# Side-chain changes in a minibinder for a Salmonella DUF3077 protein

The target is a DUF3077 domain-containing protein from Salmonella enterica. Its site is a long, mostly helical surface of hydrophobic side chains bordered by polar and charged ones.

Target sequence: MSDFIPLGAHSHTDGSAGLYLDGNASAEALFDTAISRVESVMQLHAAMMELPPATTINAAALSAVSTHLLSDACSLLLALQHRTERYGDARELARYHAIAYSVLAERISSEQGQTPGKQEESSRV

Starting binder, with two helices and 64 residues: MSKDERLEKLYEEFEEAFEEFKEIINEAKNDPDDEDYDEKLDRAMELIDRFKEYYLQRIEVIFS

All structures and binding outcomes here are computed predictions, and none comes from an experiment. Each round alters the baseline, meaning the best design so far, and is compared with it.

1. Binder Glu8 to Asp with Ala44 to Lys is predicted to be strongly deleterious. In the baseline, Glu8 on helix 1 grazes target Met49, and Ala44 on helix 2 grazes target Leu77. The variant cannot be placed reliably on the target. A long, charged lysine may fit poorly beside leucine, but the two changes are not separated.

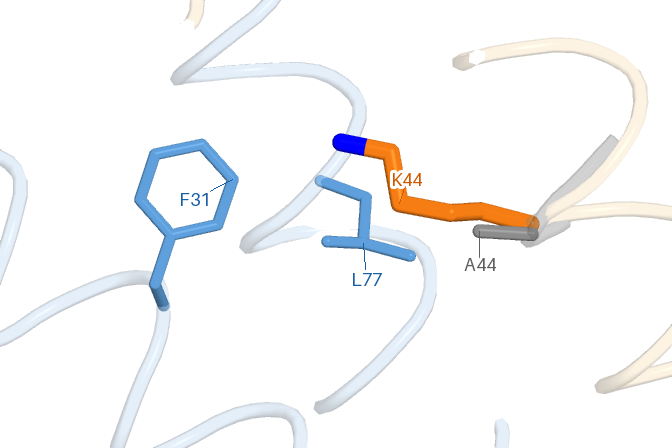
Ala44 to Lys overlaid on the baseline pose, with the old side chain gray, the new one orange, and target Phe31 and Leu77 blue. Each close-up shows one of several predicted models, with close polar atoms joined by dashes; the text counts only contacts that most of the models share.

2. Binder Lys29 to Asn with Ile48 to Leu is predicted to be very damaging. Lys29 lies against target Glu28 and Phe31 and forms a salt bridge with Asp32, while Ile48 meets target Leu70, Ala73 and Cys74. No dependable pose remains. Asparagine lacks the charge and leucine branches differently, so either could be responsible.

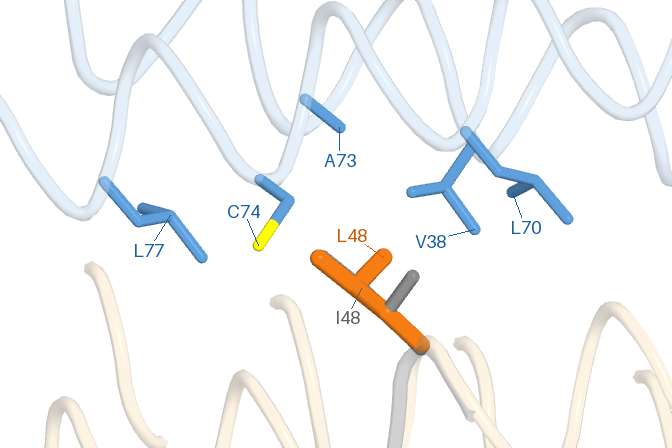
Ile48 to Leu overlaid on the baseline pose, among target Val38, Leu70, Ala73, Cys74 and Leu77.

3. Binder Glu35 to Asn with Ile48 to Arg is predicted to be severely harmful. The variant's placement is uncertain. Glu35 is a loop residue without lasting target contact, so the likelier cause is arginine bringing bulk and charge to the nonpolar patch around target Leu70.

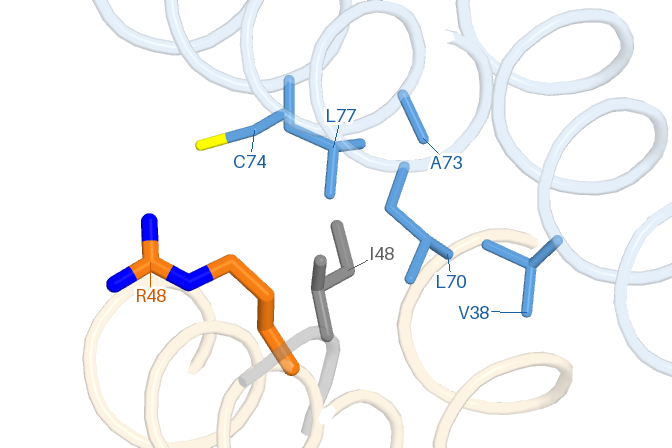
Ile48 to Arg overlaid on the baseline pose, among target Val38, Leu70, Ala73, Cys74 and Leu77.

4. Binder Lys22 to Gly is predicted to be highly deleterious. Lys22 only brushes target Ile35, so its contacts do not explain why the variant lacks a reliable pose. Flexible glycine may destabilize helix 1.

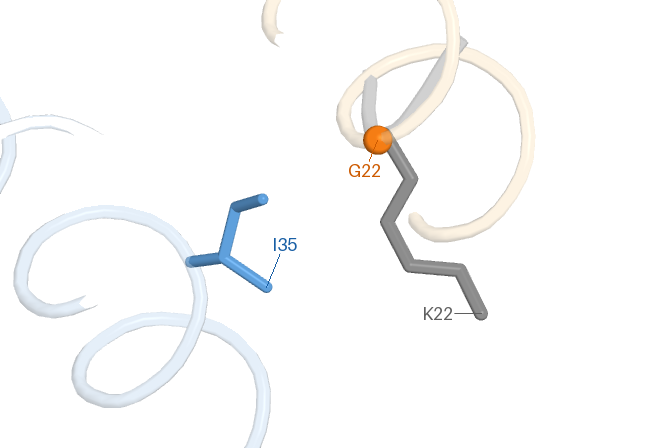
Lys22 to Gly overlaid on the baseline pose, near target Ile35.

5. Binder Asp42 to Ser is predicted to be neutral. Both residues hydrogen-bond from helix 2 to target Gln81, suggesting that a small polar group suffices without a charge. The starting design remains the baseline.

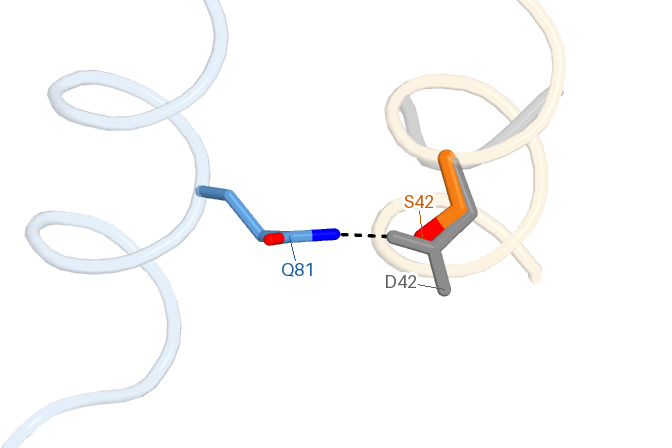
Asp42 to Ser beside target Gln81.

6. Binder Lys29 to Thr with Asp38 to Leu is predicted to do severe damage. Threonine cannot form the salt bridge to target Asp32. Asp38, early in helix 2, has a backbone hydrogen bond to target Gln81 that leucine could in principle keep, but there is no trustworthy pose in which to check.

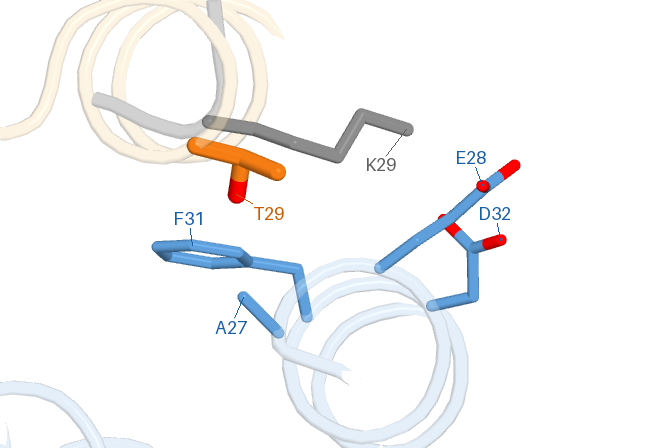
Lys29 to Thr overlaid on the baseline pose, near target Ala27, Glu28, Phe31 and Asp32.

7. Binder Phe14 to Ile with Lys29 to Met is predicted to be harmful. Helix 1 gives up both the ring resting on target Val41 and Met42 and the charge paired with target Asp32. The pose becomes uncertain, and each change's share is unknown.

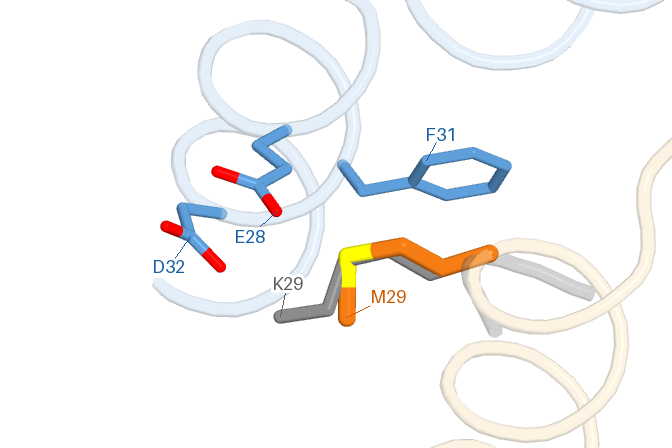
Lys29 to Met near target Glu28, Phe31 and Asp32.

8. Binder Leu7 to Ile is predicted to be tolerated. Leucine, early in helix 1, has no persistent contact, whereas isoleucine reaches target Met49. Elsewhere, binder Tyr55 loses its hydrogen bond to the backbone of target Ser63. These effects may cancel, and the change is not kept.

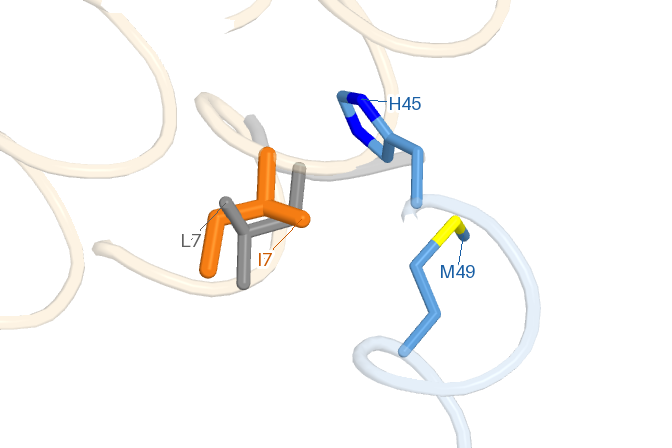
Leu7 to Ile near target His45 and Met49.

9. Binder Phe63 to Asn is predicted to be strongly beneficial and enters the baseline. Phenylalanine, at the end of helix 2, rests on target Ile57 and Ala59, while asparagine holds no stable contact. Binder Leu7, Tyr11 and Ile48 gain contact with target Pro53, His45 and Val38, respectively. Binder Phe21 leaves target Leu77, and binder Tyr55 and Arg58 lose hydrogen bonds to the target backbone. Removing the ring may let the helices settle better, though the contacts do not clearly explain so large a gain.

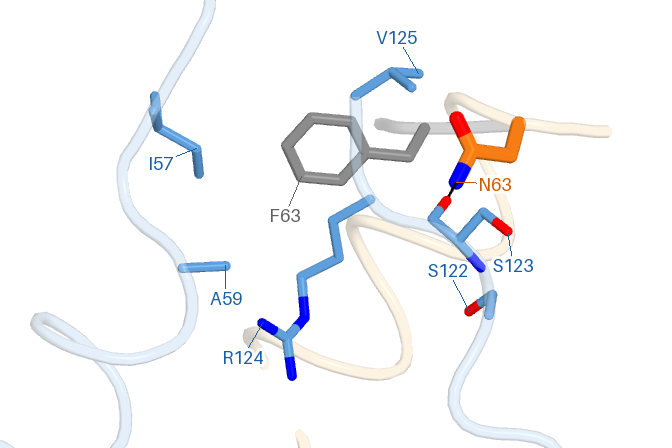
Phe63 to Asn with target Ile57, Ala59 and Ser122 through Val125.

10. Binder Leu41 to Val is predicted to be very harmful. Leucine extends from helix 2 to target Phe31, Leu80 and Gln81, and the variant finds no convincing pose. Valine is probably too short to fill this space, and it is also less suited to a helix.

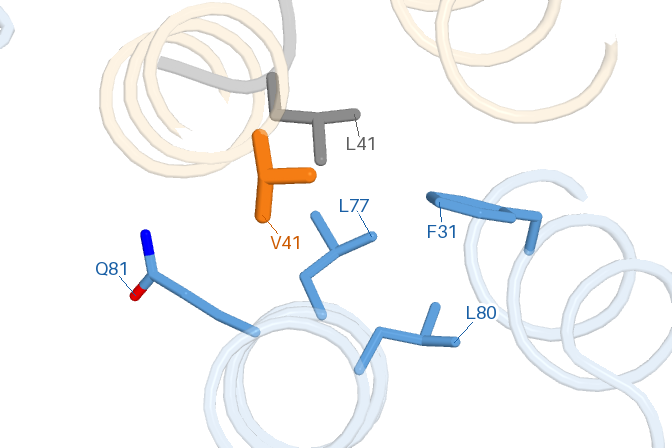
Leu41 to Val among target Phe31, Leu77, Leu80 and Gln81.

11. Binder Phe14 to Trp with Asp38 to Lys is predicted to be deleterious. Phe14 touches target Met42, and tryptophan adds Val41 and His45. Lys38 keeps the backbone bond to target Gln81 and replaces a like-charge approach to target Glu85 with a salt bridge. These apparent gains do not explain the result, though the larger ring may crowd the interface. Binder Leu7 and Phe51 lose contact with target Pro53 and Met42, respectively.

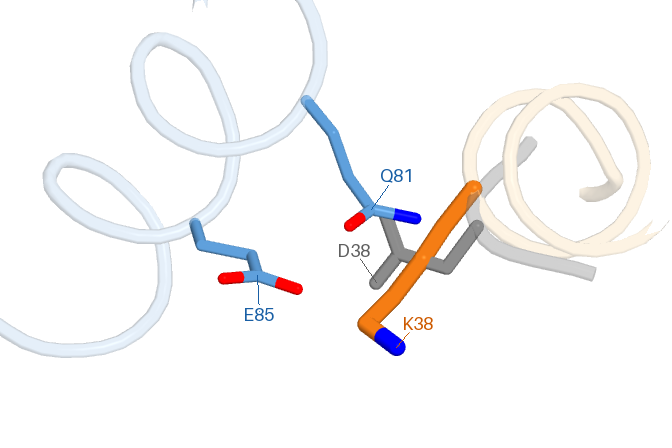
Asp38 to Lys beside target Gln81 and Glu85.

12. Binder Asp38 to Lys with Tyr55 to Ser is predicted to be harmless, but is not carried forward. Tyr55 on helix 2 lies against target His45, Leu62 and Ser63. Serine stays against His45 and hydrogen-bonds to it and to target Ser66, perhaps offsetting the lost ring. Lys38 contacts target Gln81, this time without the salt bridge.

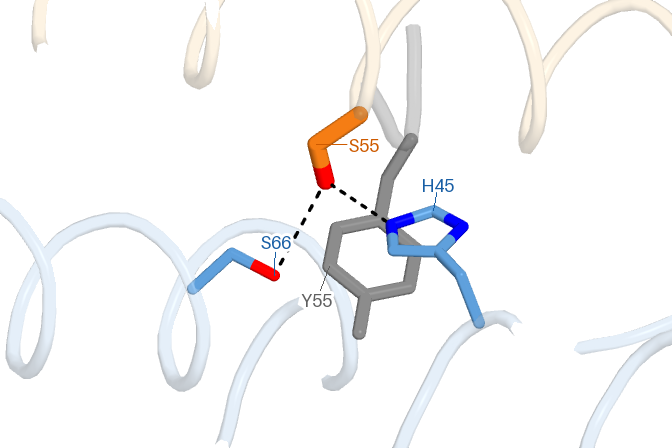
Tyr55 to Ser near target His45 and Ser66, with the old binder overlaid on the new pose.

13. Binder Tyr54 to Lys is predicted to be damaging. The tyrosine on helix 2 covers target His45 and Met48, whereas lysine scarcely reaches His45. New contacts from binder Phe14 and Glu15 apparently fail to make up for the lost aromatic packing.

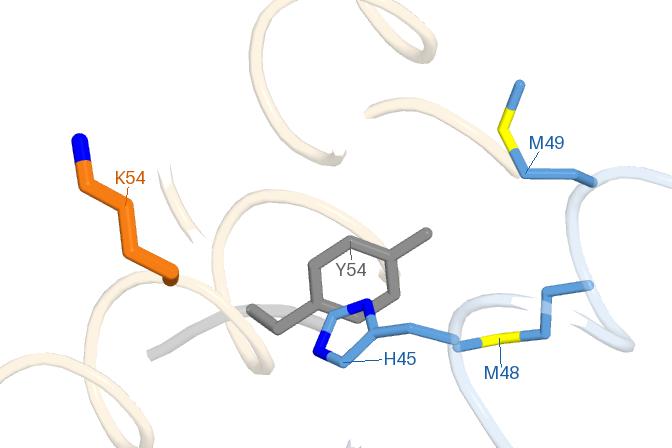
Tyr54 to Lys near target His45, Met48 and Met49.

14. For binder Tyr11 to Phe, the prediction is neutral and the baseline stands. Either ring on helix 1 sits against target Met42, His45, Ala46 and Met49, so the hydroxyl appears dispensable.

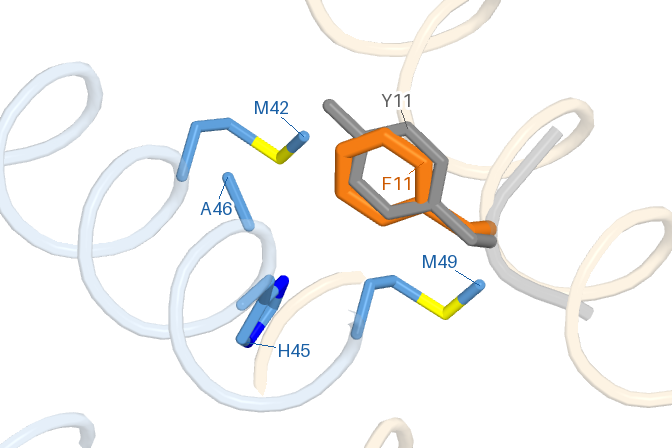
Tyr11 to Phe among target Met42, His45, Ala46 and Met49.

15. Binder Ile25 to Ala with Tyr54 to Lys is predicted to be harmful. Ile25 on helix 1 spans target Phe31, Ile35 and Leu77, but alanine retains only Ile35, and Lys54 makes no lasting contact. Because the lysine is unfavorable alone, the cost of alanine is unclear.

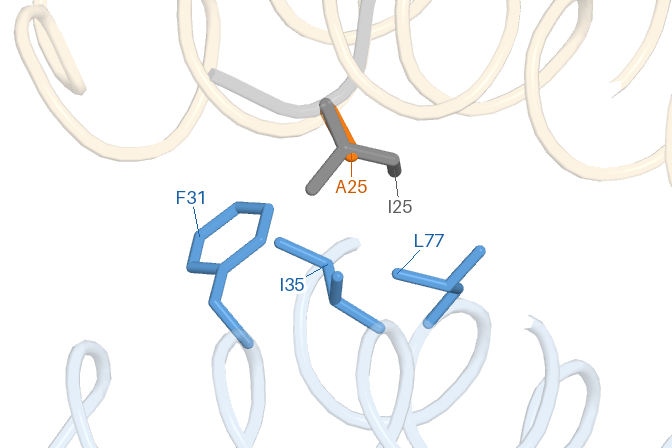
Ile25 to Ala among target Phe31, Ile35 and Leu77.

16. Binder Lys29 to Leu is predicted to be severely damaging. Leucine offers nonpolar surface for target Phe31 but no charge for Asp32, and no reliable pose emerges. This isolated change suggests that the salt bridge matters, consistent with the earlier variants carrying asparagine, threonine or methionine here.

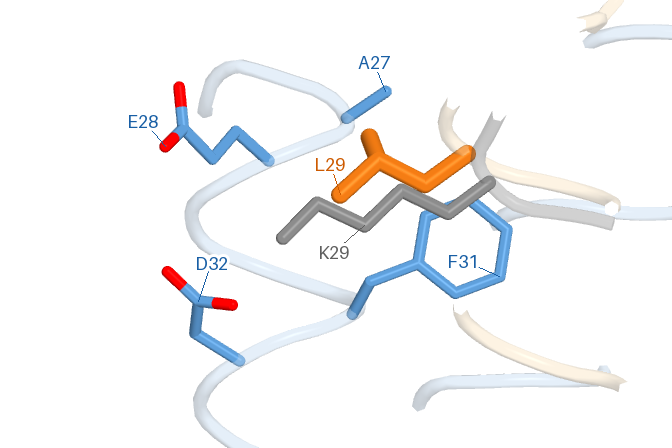
Lys29 to Leu near target Ala27, Glu28, Phe31 and Asp32.

17. Binder Phe14 to Ala with Arg58 to Thr is predicted to be advantageous, and both join the baseline. Alanine gives up the ring's packing on target Met42 and only skims Met42 and His45. On helix 2, threonine keeps arginine's contact with target Met48 and adds packing and a hydrogen bond to His45. Binder Lys52 gains a hydrogen bond to target Thr67, and binder Phe51 reaches target Val41. Smaller side chains may fit better around His45, but neither change can be credited alone.

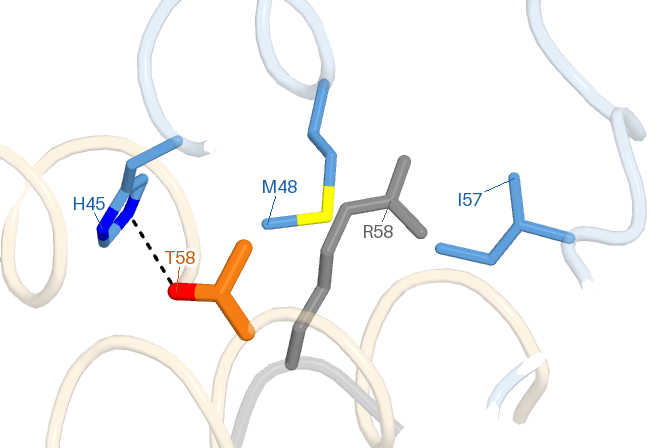
Arg58 to Thr near target His45, Met48 and Ile57.

18. Binder Tyr11 to Met with Met45 to Ile is predicted to be tolerated, leaving the baseline unchanged. Met11 keeps the ring's target partners, Met42, His45, Ala46 and Met49, suggesting that nonpolar bulk is enough. On helix 2, Ile45 holds target Leu77 and Leu78 but loses Cys74.

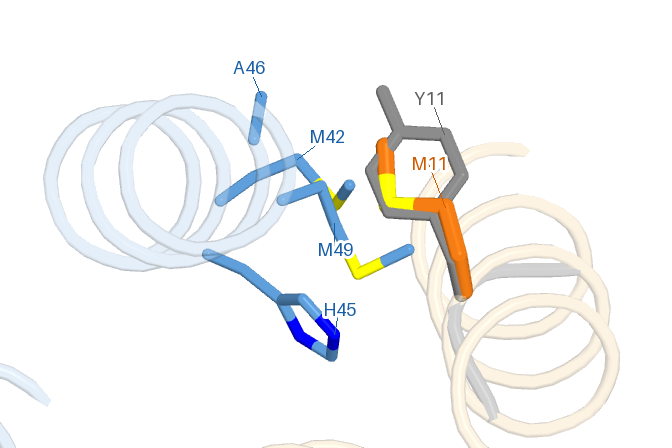
Tyr11 to Met among target Met42, His45, Ala46 and Met49, with the old binder overlaid on the new pose.

The best design is that of round 17, which carries Phe14 to Ala, Arg58 to Thr and Phe63 to Asn. It is predicted to bind far better than the start, with a confidently modelled interface in which binder Asn63 now hydrogen-bonds to the backbone of target Ile57.

Final sequence: MSKDERLEKLYEEAEEAFEEFKEIINEAKNDPDDEDYDEKLDRAMELIDRFKEYYLQTIEVINS

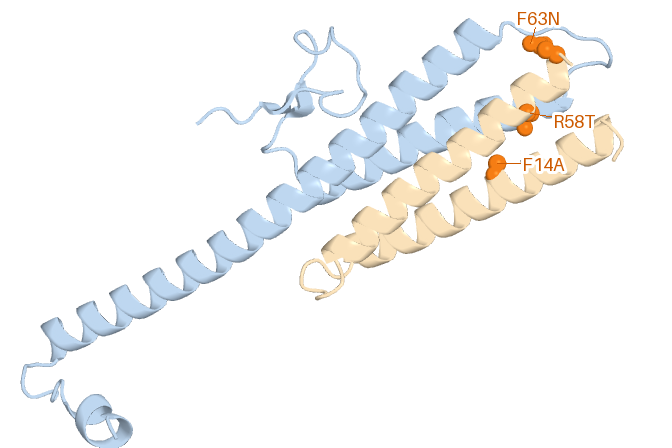
The final complex, with the target pale blue, the binder pale orange and side chains that differ from the start as orange spheres.

The predictions favor a binder that lays hydrophobic side chains along the target's helices and matches the polar groups at their edges. Single changes most clearly support binder Lys29 opposite target Asp32, Leu41 against target Phe31 and Leu80, and Tyr54 near target His45 and Met48. Paired changes also point to keeping binder Ile48 against target Leu70. Binder Phe18, Phe21, Ile25 and Phe51 fill out the modelled core, although none is varied alone.

Large side chains are not favored everywhere on the binder: position 63 does much better with asparagine than phenylalanine, and Ala14 with Thr58 outranks the bulkier original pair. Position 11 appears to accept tyrosine, phenylalanine or methionine, and position 42 either aspartate or serine. The predictions argue against removing the charge at binder position 29, shortening Leu41, placing glycine at 22 or lysine at 54 and, less certainly, putting positive charges at 44 or 48 beside the target's nonpolar surface.